Substitutions in a minibinder for a bacterial ribosomal protein N-acetylase

The surface this binder covered on its target, a bacterial ribosomal protein N-acetylase, ran from an arginine-rich helix across several strands to loops carrying acidic side chains. The binder was a helical protein of 63 residues. All structures and binding outcomes here were computed, not measured.

Target sequence: MTIELRPLRVEDATEMADVLSDRTLYTFTGGGPPSEDELARRYAIQTRGESSDGAEEWINFVVTLGACKQPIGYVQATVPRNGGATEIAWVIGTQWQGHGYAKEAVKLLSTYLAERGITYLIAHIHPDHIASQRVAATVGLVPTGQVVDGEVRWDRRE

Starting binder: VDDEELREVFATHTNGRAIARRLAELLREDPSEEAVRRVARVARELGYSDFDEAEVEAIRRRR

Modelled complex:
Amino acid sequence: MTIELRPLRVEDATEMADVLSDRTLYTFTGGGPPSEDELARRYAIQTRGESSDGAEEWINFVVTLGACKQPIGYVQATVPRNGGATEIAWVIGTQWQGHGYAKEAVKLLSTYLAERGITYLIAHIHPDHIASQRVAATVGLVPTGQVVDGEVRWDRRE
Amino acid sequence: VDDEELREVFATHTNGRAIARRLAELLREDPSEEAVRRVARVARELGYSDFDEAEVEAIRRRR
Repeated sequence: MTIELRPLRVEDATEMADVLSDRTLYTFTGGGPPSEDELARRYAIQTRGESSDGAEEWINFVVTLGACKQPIGYVQATVPRNGGATEIAWVIGTQWQGHGYAKEAVKLLSTYLAERGITYLIAHIHPDHIASQRVAATVGLVPTGQVVDGEVRWDRRE
Repeated sequence: VDDEELREVFATHTNGRAIARRLAELLREDPSEEAVRRVARVARELGYSDFDEAEVEAIRRRR
């Protein structure tokens, strides 16, 4: 089955509430599954594509699977306009884990960013979240010595 | 720190640790009791139950 990325839309809140509903997705990151209404409010802001002061560009993709374009997760990037590090993040819903889909999705995001000249990437990953560490390594991120609020900073300079 | 900046922090960061990291940065620049209350109020308005005043105060005190 084929993984694709498409831009997030506010109306994705309905399906994404189900995709993001498993509490185990939040074991290492904190928080919990958002309601459909909470997601719609967040997505209304996220889909603006940039911060109100213009300092950041926000890139948000839904990860889709197969010919039906089933939403299975998301990838995102926060791009500072001052040329600093771009932070990436990703989630694949529990029922679609274990198939390499997060690795494929983050590779697609990395390619999209590289085509736009964005190659300085970071992520913050809990030291016990082995699956996310393997995903980060797939796109060339390496752990640094920096720890921020219990998470290891991973970076890539290309 | 104003309400729009806070709404953007909560909306664009999808995990609690990322939100806390950004809030700590903002609260170092504006450490007032009013800023703490403002963060908690905006969190409540957006449905974030993990960021009441006590939790926001704890974030402000991080070193």

In the starting model, the binder's first helix lay against the target's Ile45, Arg48 and Trp58, while its second reached the target's Thr29 and Glu151. Each variant was built on the baseline, the best design up to that point, and compared with it.

Under p.Glu8Leu, predicted affinity went down. The binder's Glu8 had formed a salt bridge with the target's Arg48, hydrogen-bonded to Ser52 and rested against Ser51 and Trp58. Leucine's side chain offers neither charge nor hydrogen bonds, which may be why no reliable placement emerged.

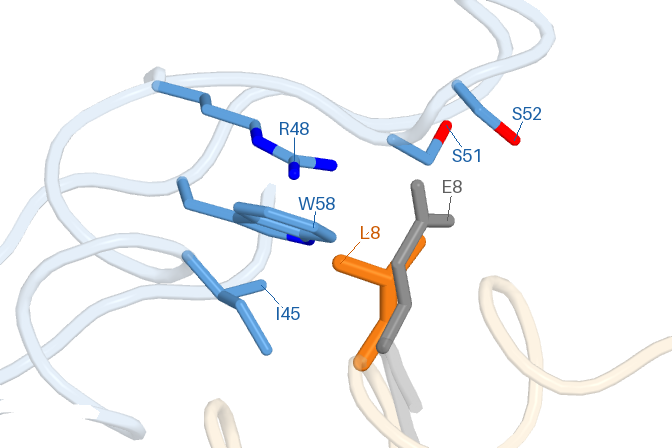
The p.Glu8Leu site near target Arg48, Ser52 and Trp58, with the old side chain gray, the new one orange and target residues blue. Only one of the repeated predictions is pictured each time, with dashes for its possible hydrogen bonds; the text counts only contacts that most of the models share.

It seemed that p.Glu8Phe was strongly unfavorable to predicted binding. The model again could not place the binder with confidence. An aromatic ring might suit the target's Trp58, but it apparently could not replace the carboxylate's polar bonds.

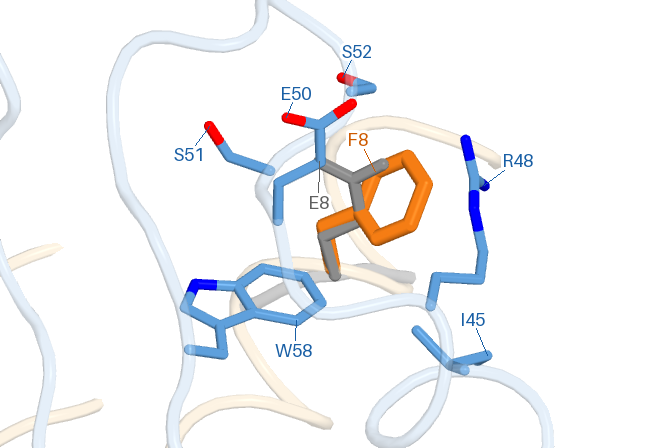
The p.Glu8Phe site beside target Arg48, Ser52 and Trp58.

With p.Thr12Leu swapped in, the binder was expected to bind much like the baseline. Leucine kept threonine's contact with the target's Trp58, and its backbone gained a hydrogen bond to Gln76. The position evidently had room for a larger hydrophobic group, but the starting design remained the baseline.

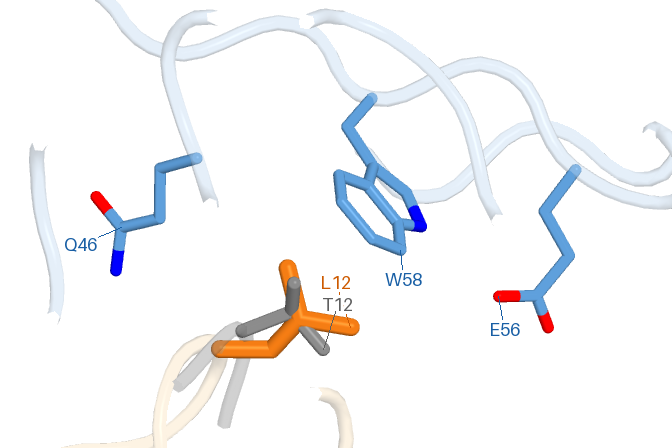
The p.Thr12Leu site with target Gln46 and Trp58.

Under p.Glu4Ala and p.Ala11Asp, computed affinity fell sharply. The binder's Glu4 had paired with the target's Arg48, while Ala11 had nestled against Arg42 and Ile45. The variant had no dependable docking geometry. Losing a salt bridge or pushing a charge against isoleucine could each have contributed.

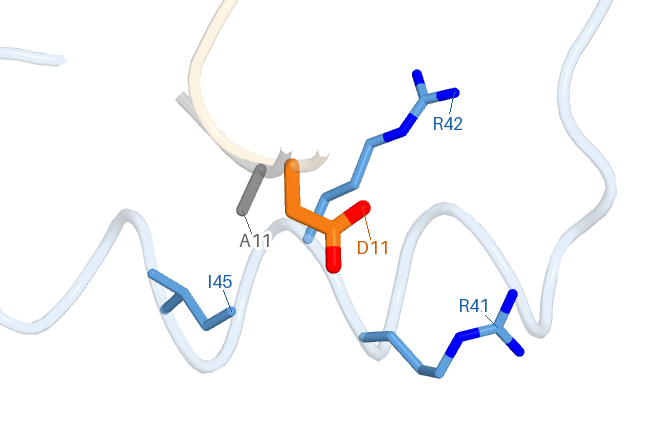
The p.Ala11Asp site facing target Arg42 and Ile45.

Together, p.Ala11Asn, p.Arg17Leu and p.Asp50Ser appeared highly unfavorable to modelled binding. The binder's Arg17 had hydrogen-bonded to the target backbone at Phe28 and Asp149, whereas Asp50 had only grazed Gly31. With the snug Ala11 also replaced and no trustworthy complex to inspect, the cause stayed open.

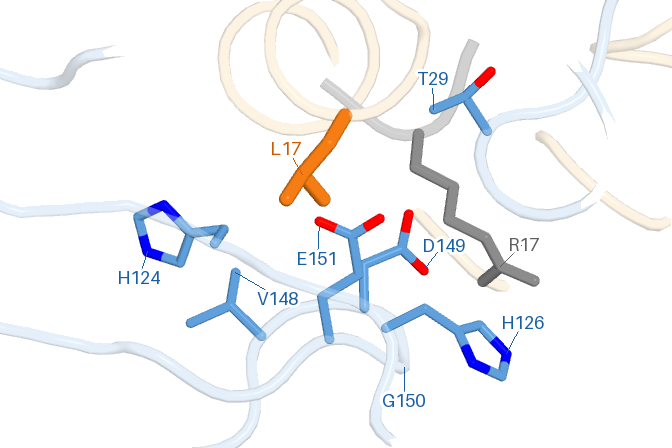
The p.Arg17Leu site among target Thr29, Asp149 and Glu151.

Swapping in p.Arg17Ser and p.Arg62Asn left predicted binding about level, and neither was kept. Serine retained the backbone bond with the target's Thr29 and hydrogen-bonded to Glu151, perhaps offsetting arginine's lost bonds. The binder's Arg62 salt bridge to the target's Asp149 disappeared at no evident net cost.

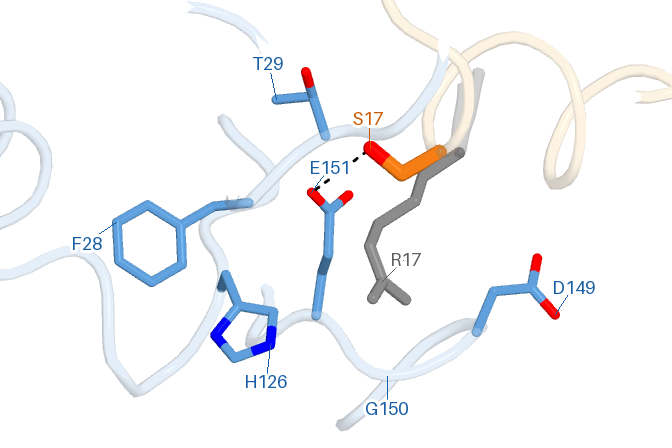
The p.Arg17Ser site near target Phe28, Thr29 and Glu151.

Under p.Glu8Arg and p.Arg21His, expected affinity dropped steeply, and the binder's position became uncertain. The first put a positive charge where glutamate had paired with the target's Arg48. The second removed the arginine that had bridged to the target's Glu87 and Glu151. Repulsion at position 8 would fit the earlier results, though it was not tested alone.

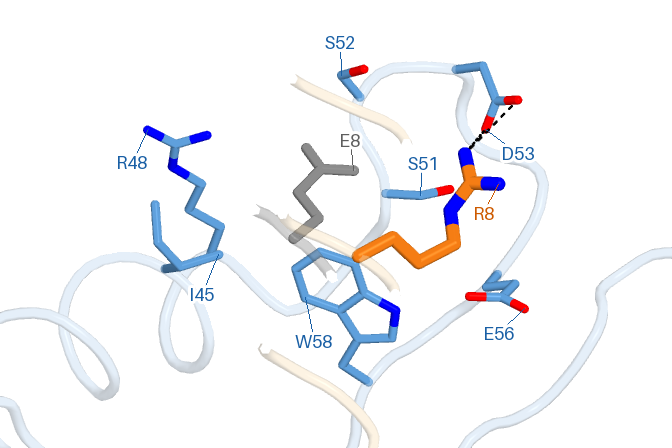
The p.Glu8Arg site beside target Arg48, Ser52 and Trp58.

It seemed that p.Gly16His favored predicted binding, and this variant became the baseline. Glycine had offered a backbone hydrogen bond with the target's Thr29, which was absent here but reappeared in later models. Histidine lay against the target's Gly30. Glycine leaves a backbone exposed, so covering that spot with a flat ring plausibly helped.

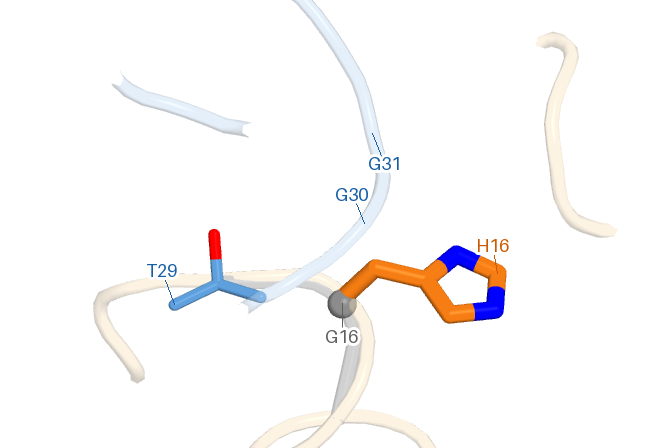
The p.Gly16His site along target Thr29, Gly30 and Gly31.

Swapping in p.Glu4Gly, p.Arg17Gln and p.Arg62Val gave a weaker predicted binder. Salt bridges to the target's Arg48 and Asp149 went, as did position 17's bonds to the Phe28 and Asp149 backbones, although the binder's Asp50 gained one to Gly31. Since positions 17 and 62 had tolerated change before, suspicion fell on position 4, where glycine could also loosen the helix.

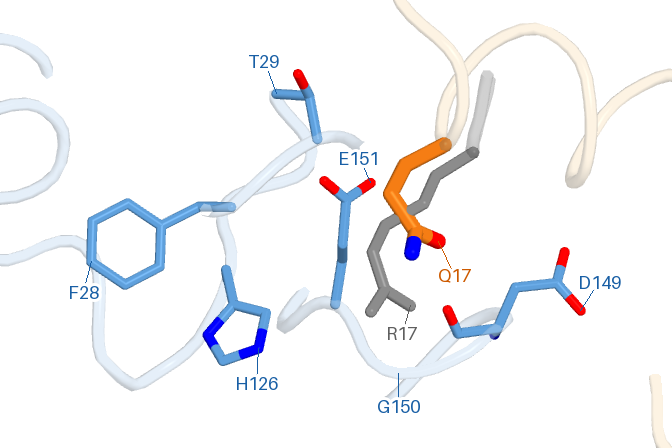
The p.Arg17Gln site near target Thr29, Asp149 and Glu151.

Under p.Asn15His, computed affinity held steady. Both side chains leaned on the target's Thr29, and the ring found no new partner, so it was not retained.

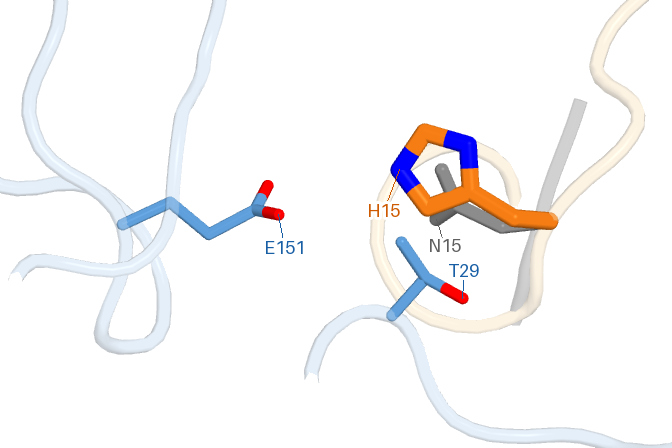
The p.Asn15His site with target Thr29 and Glu151.

The pair p.Ala11Trp and p.Arg21Thr looked very unfavorable to predicted binding. Tryptophan still touched the target's Ile45 and made a backbone bond with Ser52, but the binder shifted, and its Glu4 and Glu8 both lost the target's Arg48. Threonine gave up arginine's salt bridges and merely brushed Asp149. The bulky indole may have pried the first helix out of place.

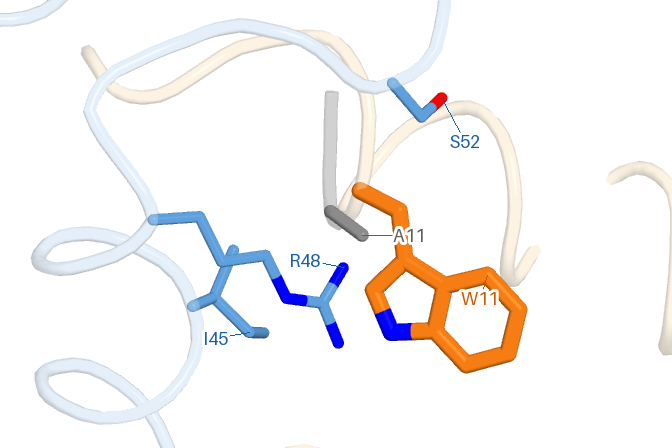
The p.Ala11Trp site near target Ile45, Arg48 and Ser52, with the old binder overlaid on the new pose.

With p.Asn15Ser and p.Glu55Ala swapped in, the design became a stronger predicted binder, and both entered the baseline. Serine touched the target's Thr29 as asparagine had, position 55 stayed clear of the target, and the binder's Ala11 lost its backbone bond to Gln46. These contacts did not explain the gain.

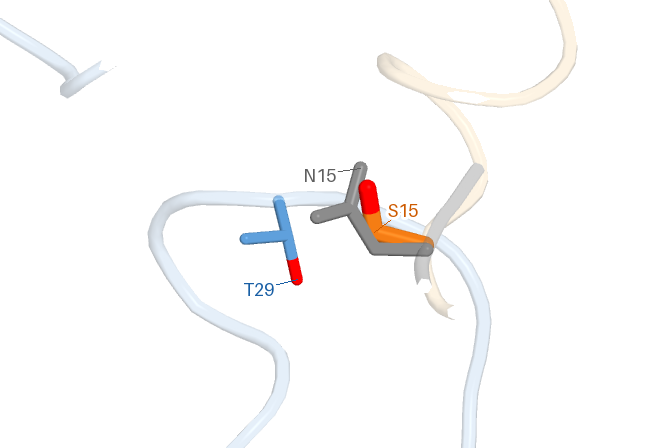
The p.Asn15Ser site beside target Thr29.

Under p.Thr14Pro, p.His16Asn and p.Arg17Gly, modelled affinity stayed about the same, leaving the baseline in place. Proline traded the target's Tyr74 for Ala89, asparagine preserved histidine's contacts, and glycine gave up nearly all of arginine's. New hydrogen bonds from the binder's Thr12, Ser15 and Leu46 may have compensated.

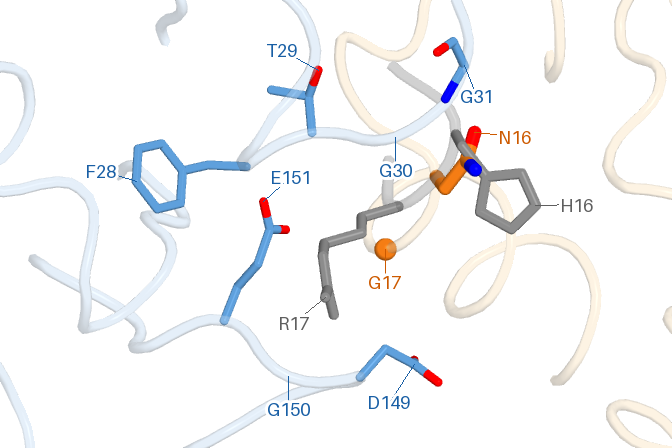
The p.Arg17Gly and p.His16Asn sites near target Thr29, Gly30 and Asp149.

It seemed that p.Glu8Asp with p.Arg17Val was inconsequential for predicted binding, and neither was adopted. Aspartate, though shorter, kept the salt bridge to the target's Arg48 and the hydrogen bonds to Ser52, suggesting that the carboxylate mattered more than chain length. Valine lost arginine's bonds to the target's Phe28 and Asp149 but lay against Asp149 and Glu151.

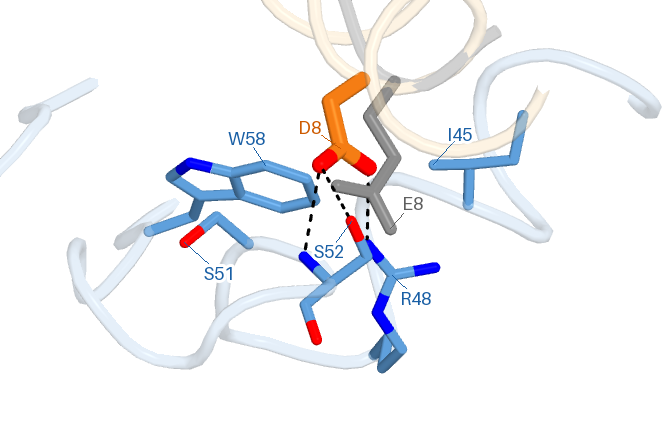
The p.Glu8Asp site with target Arg48, Ser52 and Trp58.

Swapping in p.Arg17Ser and p.Arg21Leu produced a binder expected to match the baseline, which stayed. Serine hydrogen-bonded to the target's Asp149 backbone, while leucine kept contact with Val148 but lost the salt bridges to Glu87 and Glu151. Such charge pairs may add little when they must compete with water.

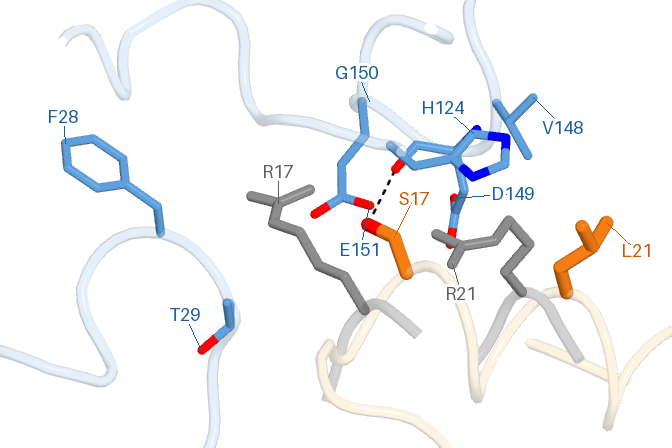
The p.Arg17Ser and p.Arg21Leu sites near target Val148, Asp149 and Glu151.

Under p.Glu8Asp, p.Ala11Asn and p.Thr14Tyr, predicted affinity declined steeply. Aspartate again held the target's Arg48 and Ser52. Asparagine kept Ile45 but lost Arg42, and tyrosine exchanged a hydrogen bond to the target's Tyr74 for packing against Tyr74 and Val91. As aspartate had been tolerated before, crowding at binder position 11 or 14 seemed the likelier cause.

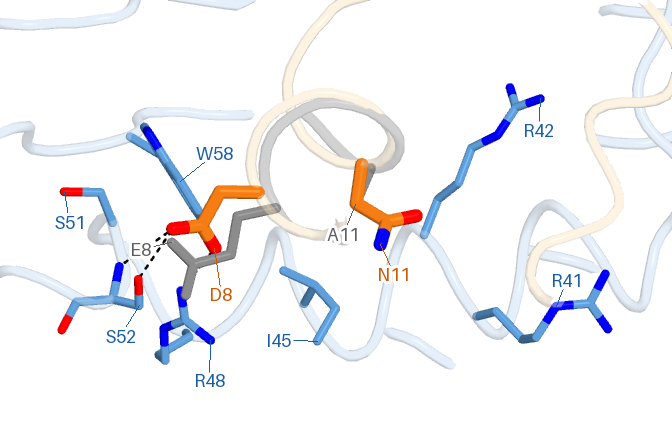
The p.Glu8Asp and p.Ala11Asn sites near target Arg42, Ile45 and Arg48.

The combination of p.Thr12Ile, p.Thr14Pro and p.Glu45Tyr appeared favorable to computed binding and became the baseline. Isoleucine extended threonine's contact with the target's Trp58 to Gln46 and Thr78, and its backbone bonded to Gln76. Proline left Tyr74 for Ala89. Where glutamate had made no lasting contact, tyrosine lay against the target's Arg41 and hydrogen-bonded to it through the backbone. Broader packing probably outweighed the binder's Arg17 losing Thr29, but no single substitution could be credited.

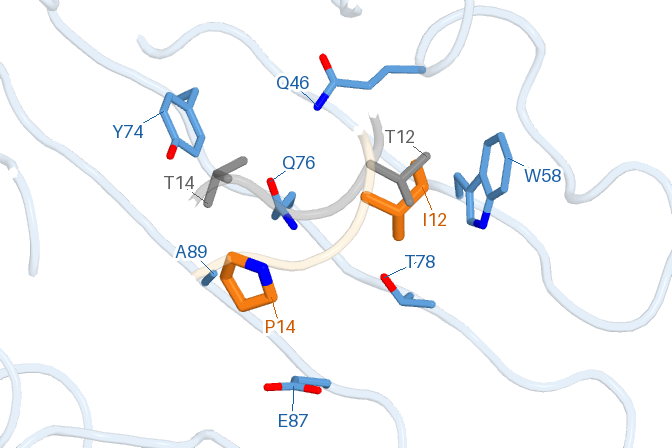
The p.Thr12Ile and p.Thr14Pro sites among target Trp58, Gln76, Thr78 and Ala89.

With p.Ala20Arg and p.Asp50Glu swapped in, the design became a far weaker predicted binder. Arginine reached the target's Asp149, where alanine had had no partner, and glutamate pressed on Gly31, which aspartate had only skimmed. The binder shifted, breaking the salt bridges from its Glu4 and Glu8 to the target's Arg48. The longer side chains may have forced that move.

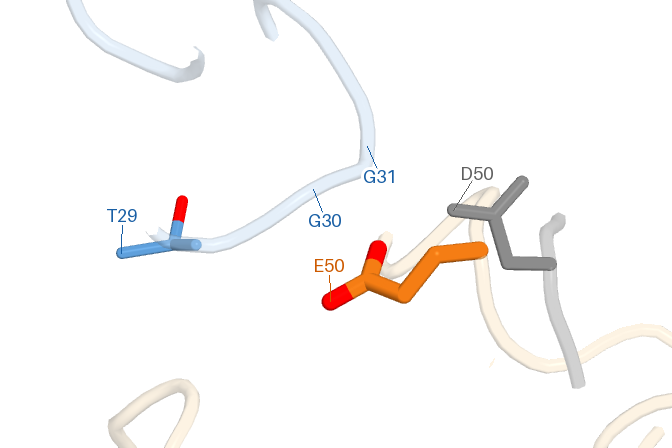
The p.Asp50Glu site beside target Gly30 and Gly31.

Under p.Ala20Arg, p.Arg41Ala and p.Asp50Glu, modelled affinity fell sharply. The binder's position 41 had no steady contact before or after. Its Arg20 now formed a salt bridge with the target's Asp149, and its Glu50 touched Gly30 and Gly31, but the binder again moved and lost both links to Arg48. The new charge pair apparently could not make up for them.

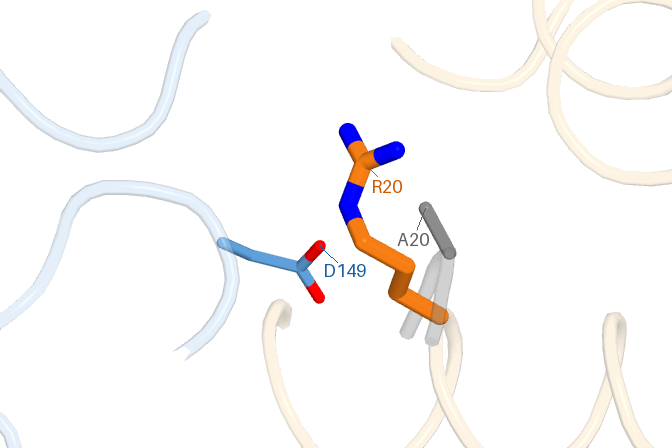
The p.Ala20Arg site with target Asp149.

The best design carried p.Thr12Ile, p.Thr14Pro, p.Asn15Ser, p.Gly16His, p.Glu45Tyr and p.Glu55Ala. It was predicted to bind far better than the start, with a confidently modelled interface.

Final binder: VDDEELREVFAIHPSHRAIARRLAELLREDPSEEAVRRVARVARYLGYSDFDEAAVEAIRRRR

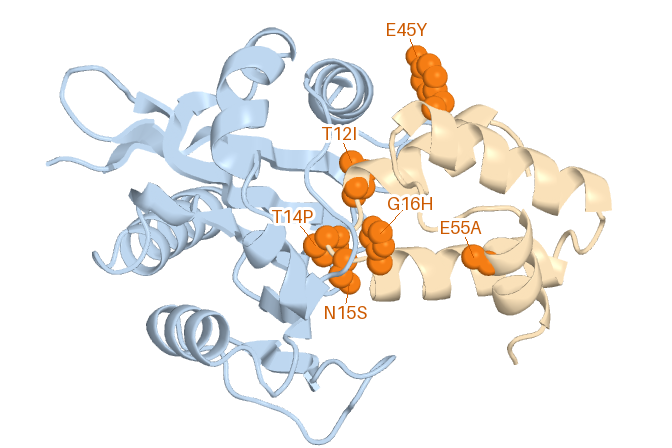
The final complex, with the target pale blue, the binder pale orange and side chains that differ from the start as orange spheres.

Against this target, the predictions favored above all an acidic side chain at binder position 8, facing the target's Arg48 and Ser52, probably supported by Glu4. They also favored keeping alanine at position 11 against the target's Ile45. Every variant replacing it fared far worse, although each carried other substitutions.

Around that core, the favored design had isoleucine at position 12 on the target's Trp58, proline at 14 on Ala89, and serine at 15 and histidine at 16 along the Thr29 to Gly31 loop. Only the histidine's predicted benefit was seen in isolation. The binder's Tyr45, Leu46 and Tyr48 covered the target's Arg41 and Arg42 with aromatic and aliphatic side chains. Binder position 17 accepted varied residues, and the arginines at 21 and 62 looked replaceable in some combinations.

The predictions argued against hydrophobic or positive residues at position 8, anything larger at 11, and lengthening 20 and 50 together. New contacts elsewhere were a poor trade whenever they came with losing the target's Arg48.